The target was a DUF3263 domain-containing protein from the bacterium Williamsia, possibly just one domain of it. Its site was mostly helical, with a hydrophobic patch beside a run of charged and polar residues. The binder was a nanobody of 118 residues.

Target sequence: MATSDTSAPVVSAAAVLAFGRRWSAYGGGPAEDIMVEFGWTSDRFFTELLQLLSTHPPGDLPAPVVASMIEVCRRRIWMGQ

Starting nanobody: QVQLVETGGGLVQAGGSLRLSCATSGFTSSIYKLGWYRQAPGKERELVASIVLSFFTMYADSVKGRFTISRDNAKNTISLEMNSLKPDDTAVYYCNIRDYSNNYVDNWGQGTQVTVSS

Residues are numbered sequentially along each chain, not by an antibody scheme. However believable they seem, all the structures and binding effects here were computed, not measured.

At the start, the nanobody's CDR2 and nearby framework covered the target's L50, I77 and W78, while CDR1 and CDR3 met the more polar stretch around D43, R44 and T47. Each mutant was built on the best design so far and compared with it.

## Mutant 1: position 33

Changing K to L at position 33, in CDR1, was predicted to impair binding. The lysine had formed a salt bridge with the target's D43, packed against I77 and hydrogen-bonded to the I77 backbone. Leucine can supply neither polar interaction, which probably explained the loss. The mutant could not be placed reliably on the target and was dropped.

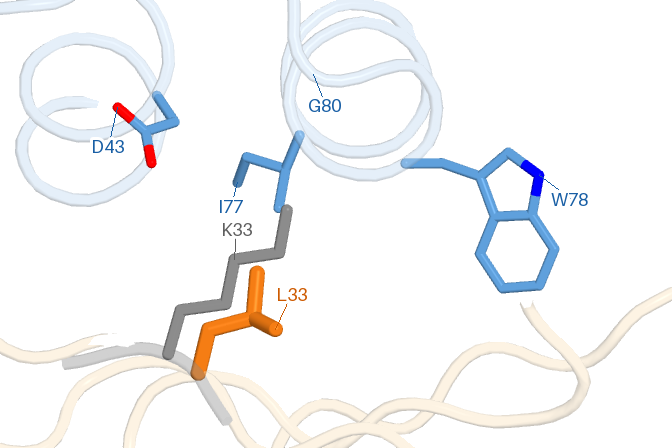
K to L at position 33 near the target's D43, I77 and W78, with the old side chain gray, the new one orange and target residues blue. These views use one predicted model apiece and draw its polar contacts as dashes; only those that persist from model to model count as bonds in the text.

## Mutant 2: positions 58 and 59

With M to W at position 58 and Y to W at position 59, predicted affinity was far lower. In CDR2, M58 had nestled against the target's R74, I77 and W78, whereas Y59 only grazed W78. A rigid indole may not fit where flexible methionine did, but no dependable pose emerged, and neither mutation was tested alone. Both were discarded.

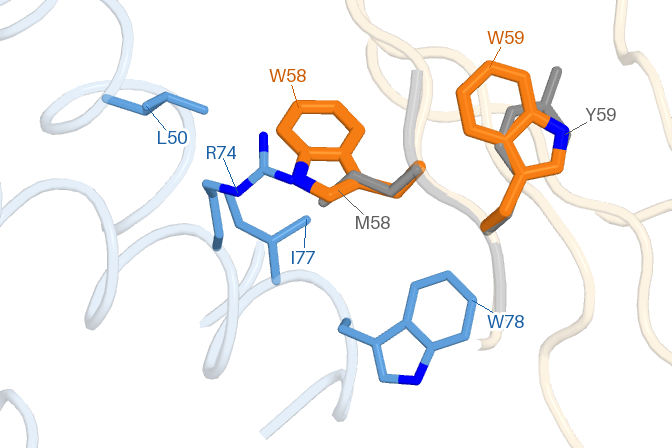
M to W at position 58 and Y to W at position 59, laid onto the earlier pose beside the target's R74, I77 and W78.

## Mutant 3: positions 53, 59 and 104

This mutant combined L to I at position 53, Y to R at position 59 and Y to W at position 104, and it ranked far lower. L53 had rested on the target's T47 and Q51, Y59 at the edge of W78, and Y104 on T41. With no trustworthy pose, the cause remained open, and the starting design stayed.

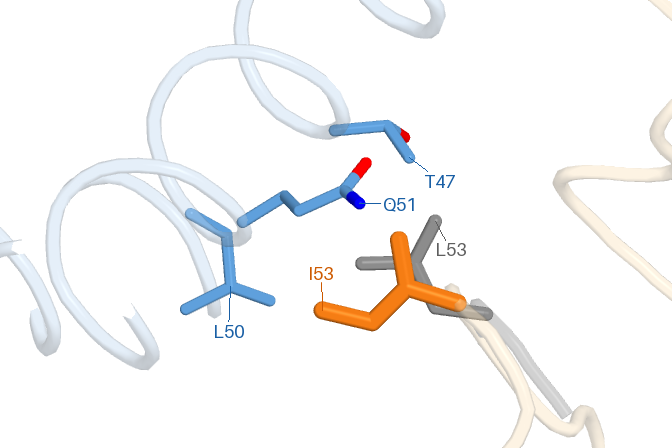
L to I at position 53, with the target's T47, L50 and Q51.

## Mutant 4: position 56

F to L at position 56, in CDR2, was predicted to improve binding. The phenylalanine had lain against the target's L50 and S54. Leucine leaned on R74 instead, and the nanobody's neighboring F55 gained contact with L50. The smaller side chain apparently let the two neighbors share the surface. This became the best design so far.

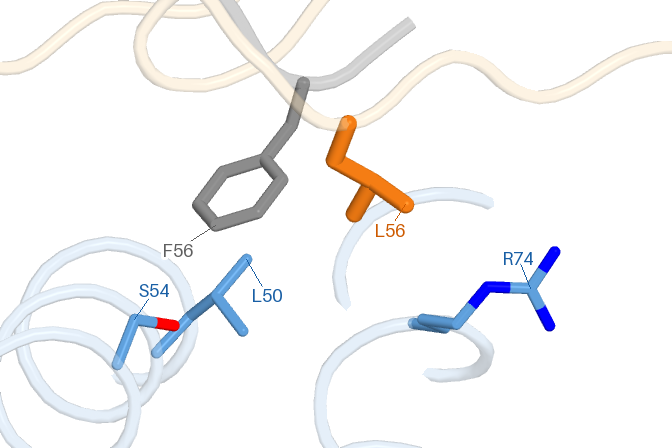
F to L at position 56, with the target's L50, S54 and R74.

## Mutant 5: positions 55 and 56

Predicted affinity was lower after F to V at position 55 and L to F at position 56. F55 had covered the target's L50 and S54, but valine made no lasting contact, and the restored F56 left R74 to take that spot. The nanobody's V52 gained packing on T47, and its T57 a backbone hydrogen bond to R74, evidently without compensating. F55 and L56 were retained.

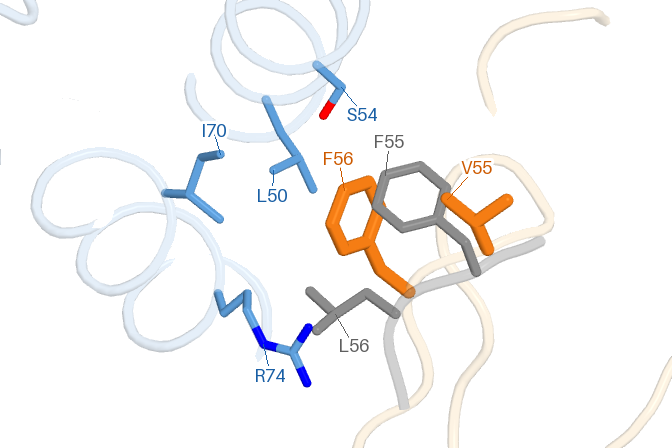
F to V at position 55 and L to F at position 56, with the target's L50, S54 and R74.

## Mutant 6: position 54

S to G at position 54 of the nanobody was predicted to be harmless. Neither residue held a contact with the target, so this CDR2 side chain seemed to contribute little. With nothing gained, serine stayed.

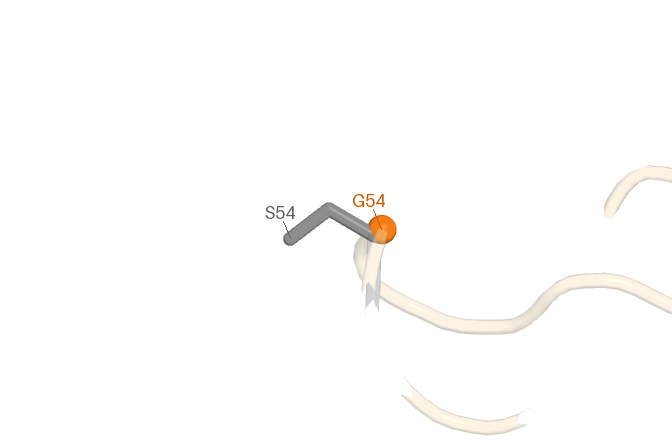
S to G at position 54, with no target residue close enough to draw.

## Mutant 7: positions 56 and 98

A mutant carrying L to H at position 56 and R to T at position 98 was predicted to bind far more weakly. Histidine left the target's R74, packed on L50 and hydrogen-bonded to S54, while the nanobody's F55 lost L50. In CDR3, the short, neutral threonine gave up arginine's salt bridge to D43. Either loss could have outweighed the new contacts, which also included the nanobody's S50 with W78 and T57 with R74. Neither mutation was kept.

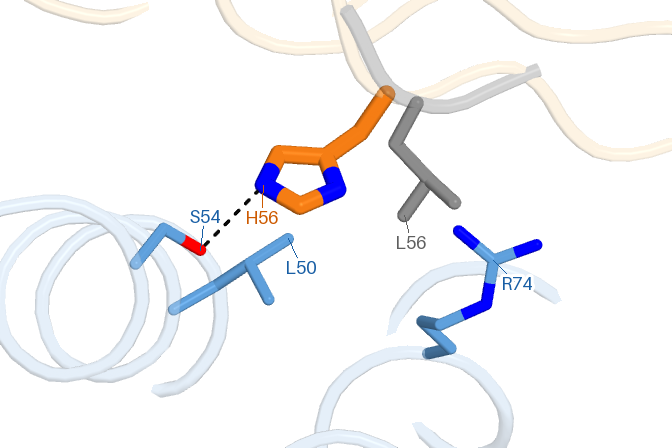
L to H at position 56, with the target's L50, S54 and R74.

## Mutant 8: positions 33 and 59

K to W at position 33, together with Y to L at position 59, was predicted to be very harmful. No convincing pose was found. Y59 had only brushed the target's W78, so the likelier cause was replacing the lysine that linked D43 and I77 with a bulky, uncharged ring. The pair was set aside.

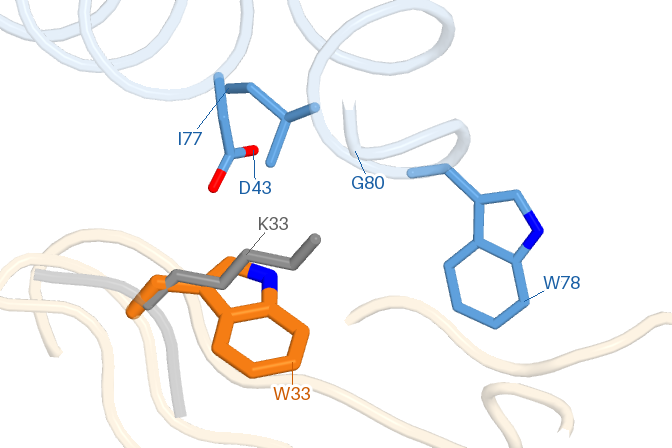
K to W at position 33, laid onto the earlier pose near the target's D43, I77 and W78.

## Mutant 9: positions 55, 100 and 103

Next came F to D at position 55, Y to F at position 100 and N to Q at position 103, which together ranked far lower. Aspartate lost the ring's contacts with the target's L50 and S54, and a charge is a poor partner for leucine. In CDR3, F100 kept tyrosine's packing and backbone hydrogen bond with R44, but traded D43 and T47 for E48. Position 103 stayed clear of the target. The aspartate was a plausible but unproven culprit, and the mutant was dropped.

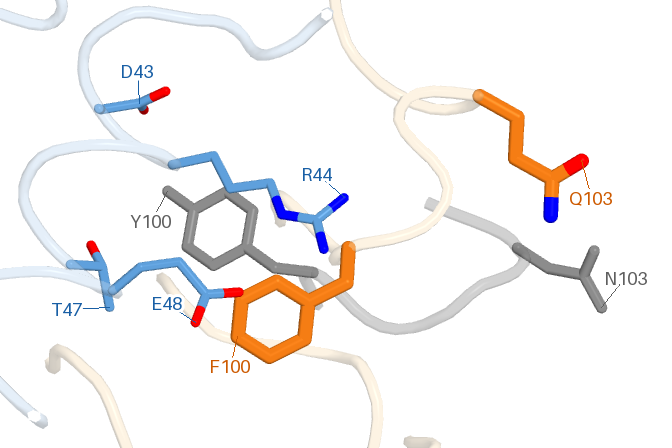
Y to F at position 100 and N to Q at position 103, with the target's D43, R44, T47 and E48.

## Mutant 10: positions 31 and 100

With I to K at position 31 and Y to F at position 100, the nanobody was predicted to bind more tightly. In CDR1, isoleucine had packed against the target's E48 and Q51. Lysine gave up Q51 but stayed on E48 and added a salt bridge to it. F100 lost the hydroxyl's hydrogen bond to D43, yet kept the packing on D43, R44 and T47 and the backbone bond to R44. The new charge pair offered a likely explanation, though it was not isolated. Both mutations were carried forward.

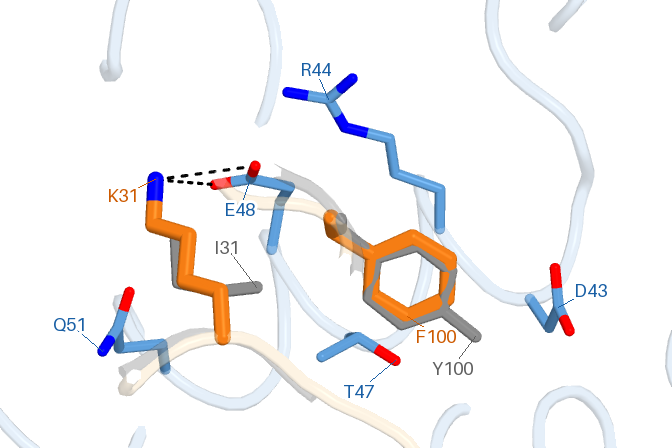
I to K at position 31 and Y to F at position 100, with the target's D43, R44, T47 and E48.

## Mutant 11: position 98

R to K at position 98 left predicted affinity about the same. Arginine's salt bridge to the target's D43 gave way to a glancing contact, while the nanobody's K33 gained packing on D43. That particular bridge therefore seemed dispensable, at least with a positive charge still present. The best design so far kept its arginine.

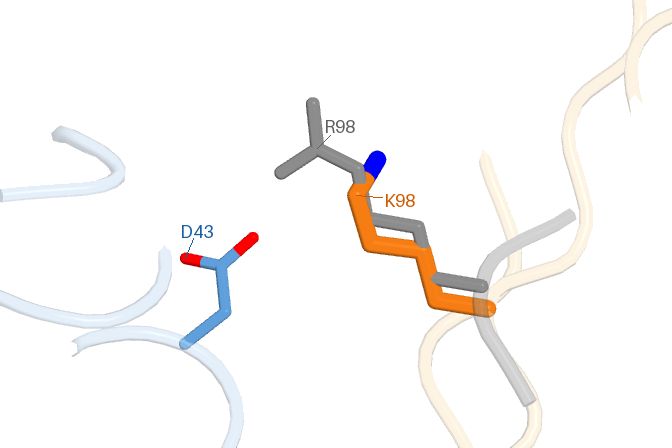
R to K at position 98, with the target's D43.

## Mutant 12: positions 31, 50 and 56

The combination of K to R at position 31, S to R at position 50 and L to I at position 56 was predicted to impair binding severely. R31 still paired with the target's E48 but approached the like-charged R44. In CDR2, R50 only skimmed I77, W78 and G80, and I56 moved from R74 to L50. The nanobody's K33 and V52 both lost their hold on I77. Repulsion and crowding may each have contributed, and none of these mutations was kept.

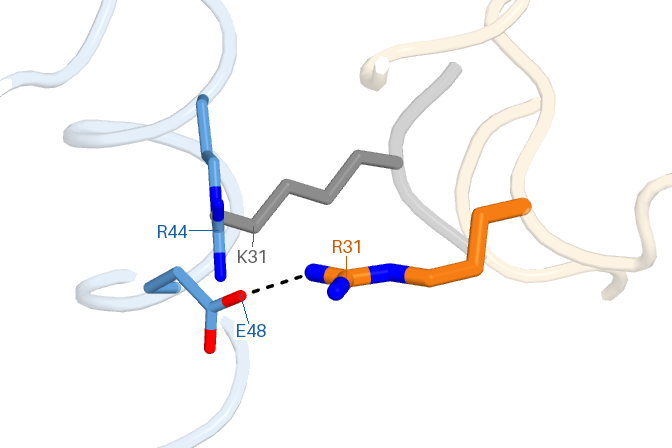
K to R at position 31, with the old binder laid onto the new pose beside the target's R44 and E48.

## Mutant 13: position 31

Predicted affinity was far lower with K to P at position 31. The packing and salt bridge with the target's E48 vanished, and the nanobody's F100 lost D43, although its Y32 picked up D43, R44 and T47. Proline both removes the charge and constrains the backbone, so it may also have reshaped CDR1. Lysine stayed.

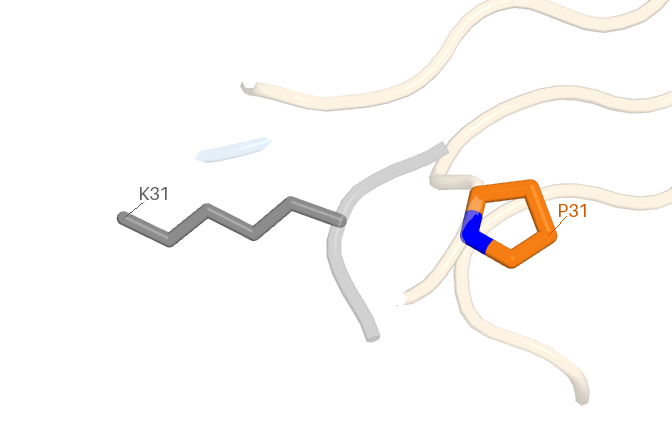
K to P at position 31, with the old binder laid onto the new pose and no target residue close enough to draw.

## Mutant 14: positions 33, 55 and 100

K to R at position 33, F to Y at position 55 and F to L at position 100 were jointly predicted to be very harmful. Despite its charge, R33 lost the salt bridge to the target's D43 and the hydrogen bond to I77. Y55 slipped off L50, and L100 retained only T47. The nanobody's V52 and L53 also lost packing, while its L47 and L56 gained some. These modest substitutions seemed to unsettle much of the interface, and all were discarded.

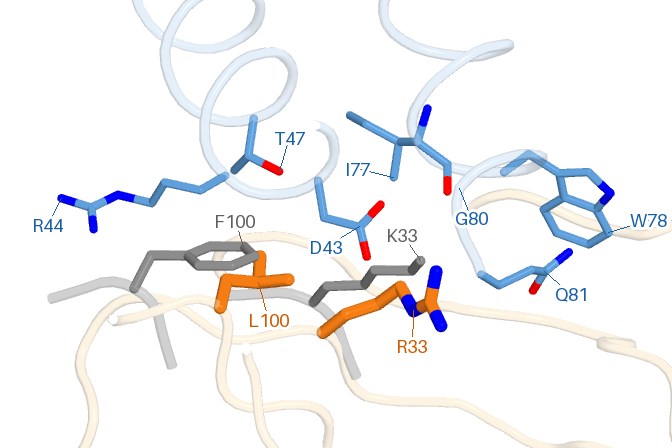
K to R at position 33 and F to L at position 100, with the target's D43, R44, T47 and I77.

## Mutant 15: position 52

After V to W at position 52, the nanobody was predicted to bind far more weakly. This CDR2 valine had sat against the target's I77. The mutant gave no reliable pose, suggesting too little room for tryptophan, and valine remained.

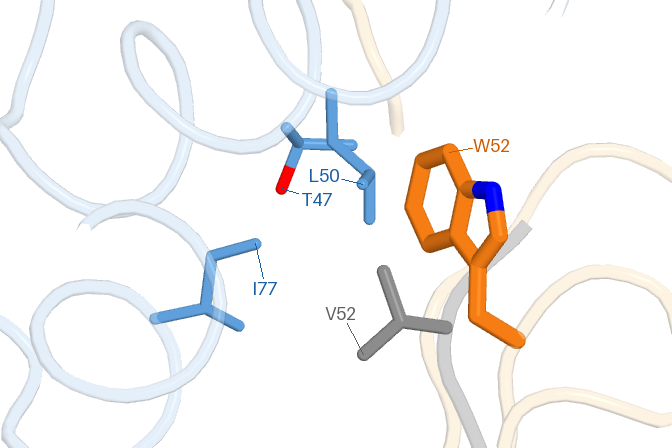
V to W at position 52, laid onto the earlier pose beside the target's T47, L50 and I77.

## Mutant 16: positions 98, 103 and 104

In CDR3, R to K at position 98, N to Q at position 103 and Y to E at position 104 together ranked higher. Y104 had by then lost steady contact with the target, whereas glutamate packed against T41 and hydrogen-bonded to it. K98 packed on D43 without arginine's salt bridge, Q103 grazed R44, and the nanobody's N102 gained a backbone hydrogen bond to R44. Since the position 98 mutation had been neutral alone, the gain probably involved the other two. This became the best design so far.

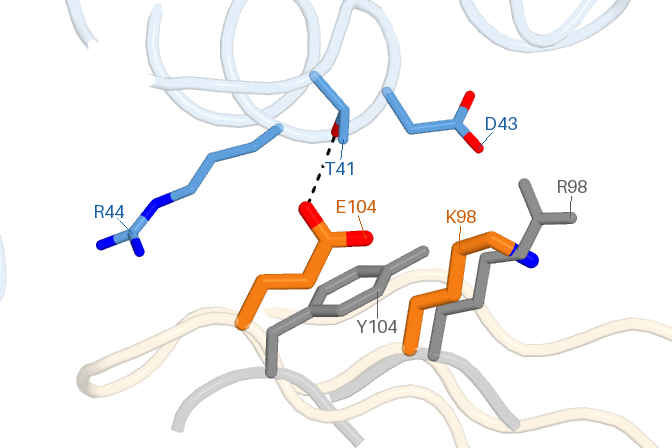
R to K at position 98 and Y to E at position 104, with the target's T41, D43 and R44.

## Mutant 17: positions 32, 56 and 98

Predicted affinity was lower with Y to T at position 32, L to I at position 56 and K to R at position 98. T32 lost tyrosine's faint contact with the target's T47, and I56 kept L50 but lost R74. The nanobody's F55 came off L50 and S54, and its E104 stopped packing on T41. R98 regained the D43 salt bridge, but the lost packing apparently mattered more. The mutant was dropped.

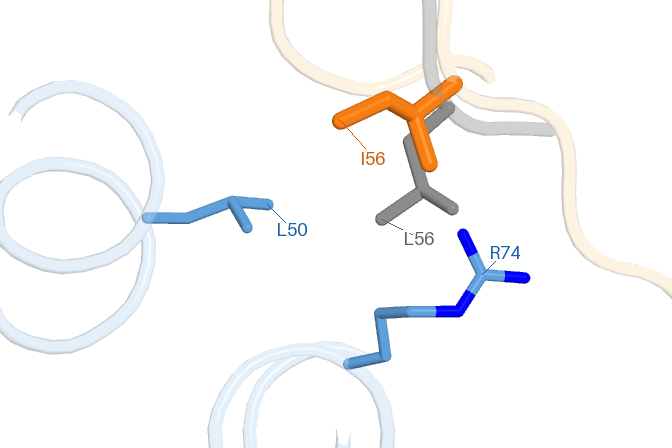
L to I at position 56, with the target's L50 and R74.

## Mutant 18: position 30

S to T at position 30, in CDR1, made no real difference to predicted affinity. Serine had scarcely reached the target's Q51, and threonine held no contact, so little seemed to be at stake. Serine stayed.

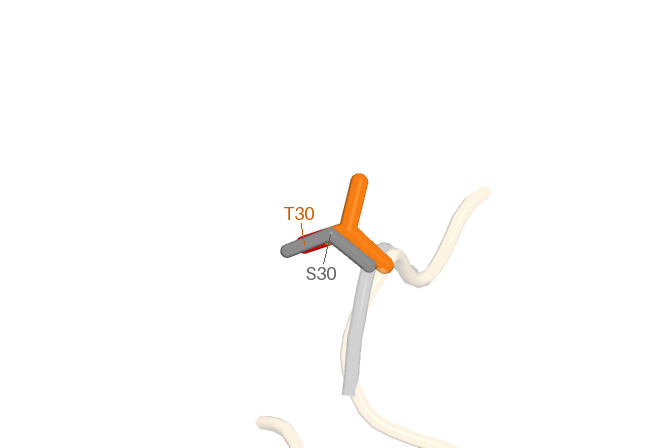
S to T at position 30, with no target residue close enough to draw.

## What the target wanted

The best design overall was mutant 16, which ranked far higher than the start and had a confidently predicted interface. It differed from the start in carrying K31, L56, K98, F100, Q103 and E104.

Final nanobody: QVQLVETGGGLVQAGGSLRLSCATSGFTSSKYKLGWYRQAPGKERELVASIVLSFLTMYADSVKGRFTISRDNAKNTISLEMNSLKPDDTAVYYCNIKDFSNQEVDNWGQGTQVTVSS

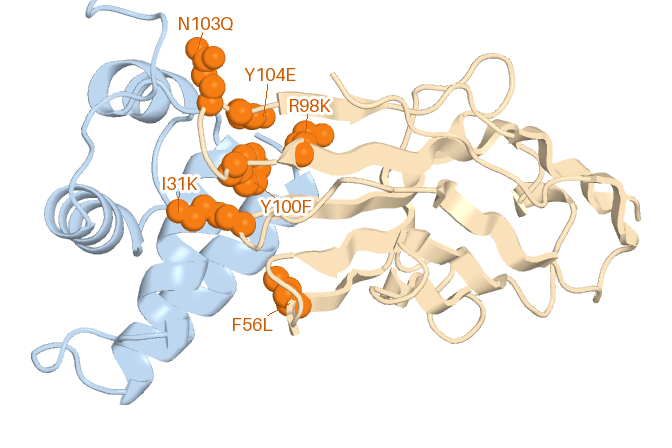
The whole final complex, with the target pale blue, the binder pale orange and side chains that differ from the start as orange spheres.

On the polar side of the site, the predictions favored lysine at nanobody position 33, linking the target's D43 to the I77 backbone, and lysine at position 31, paired with E48. Position 98 accepted lysine or arginine near D43. An aromatic ring at position 100 covered D43, R44 and T47, and glutamate at position 104 suited T41, although its own contribution was never isolated.

On the hydrophobic side, they favored a close fit. Small V52 met the target's I77, while L53, F55 and L56 shared L50, with L56 also reaching R74. Flexible M58 spanned R74, I77 and W78, and the framework's L47 and A60 lay against W78. Nanobody positions 30 and 54 tolerated small changes.

The predictions argued against replacing K33, putting proline at position 31, or placing tryptophan at position 52 or phenylalanine at position 56. More tentatively, because the mutations came in groups, they disfavored tryptophan at position 58, arginine at position 31 or 50, isoleucine or histidine at position 56, and small or polar replacements for F55.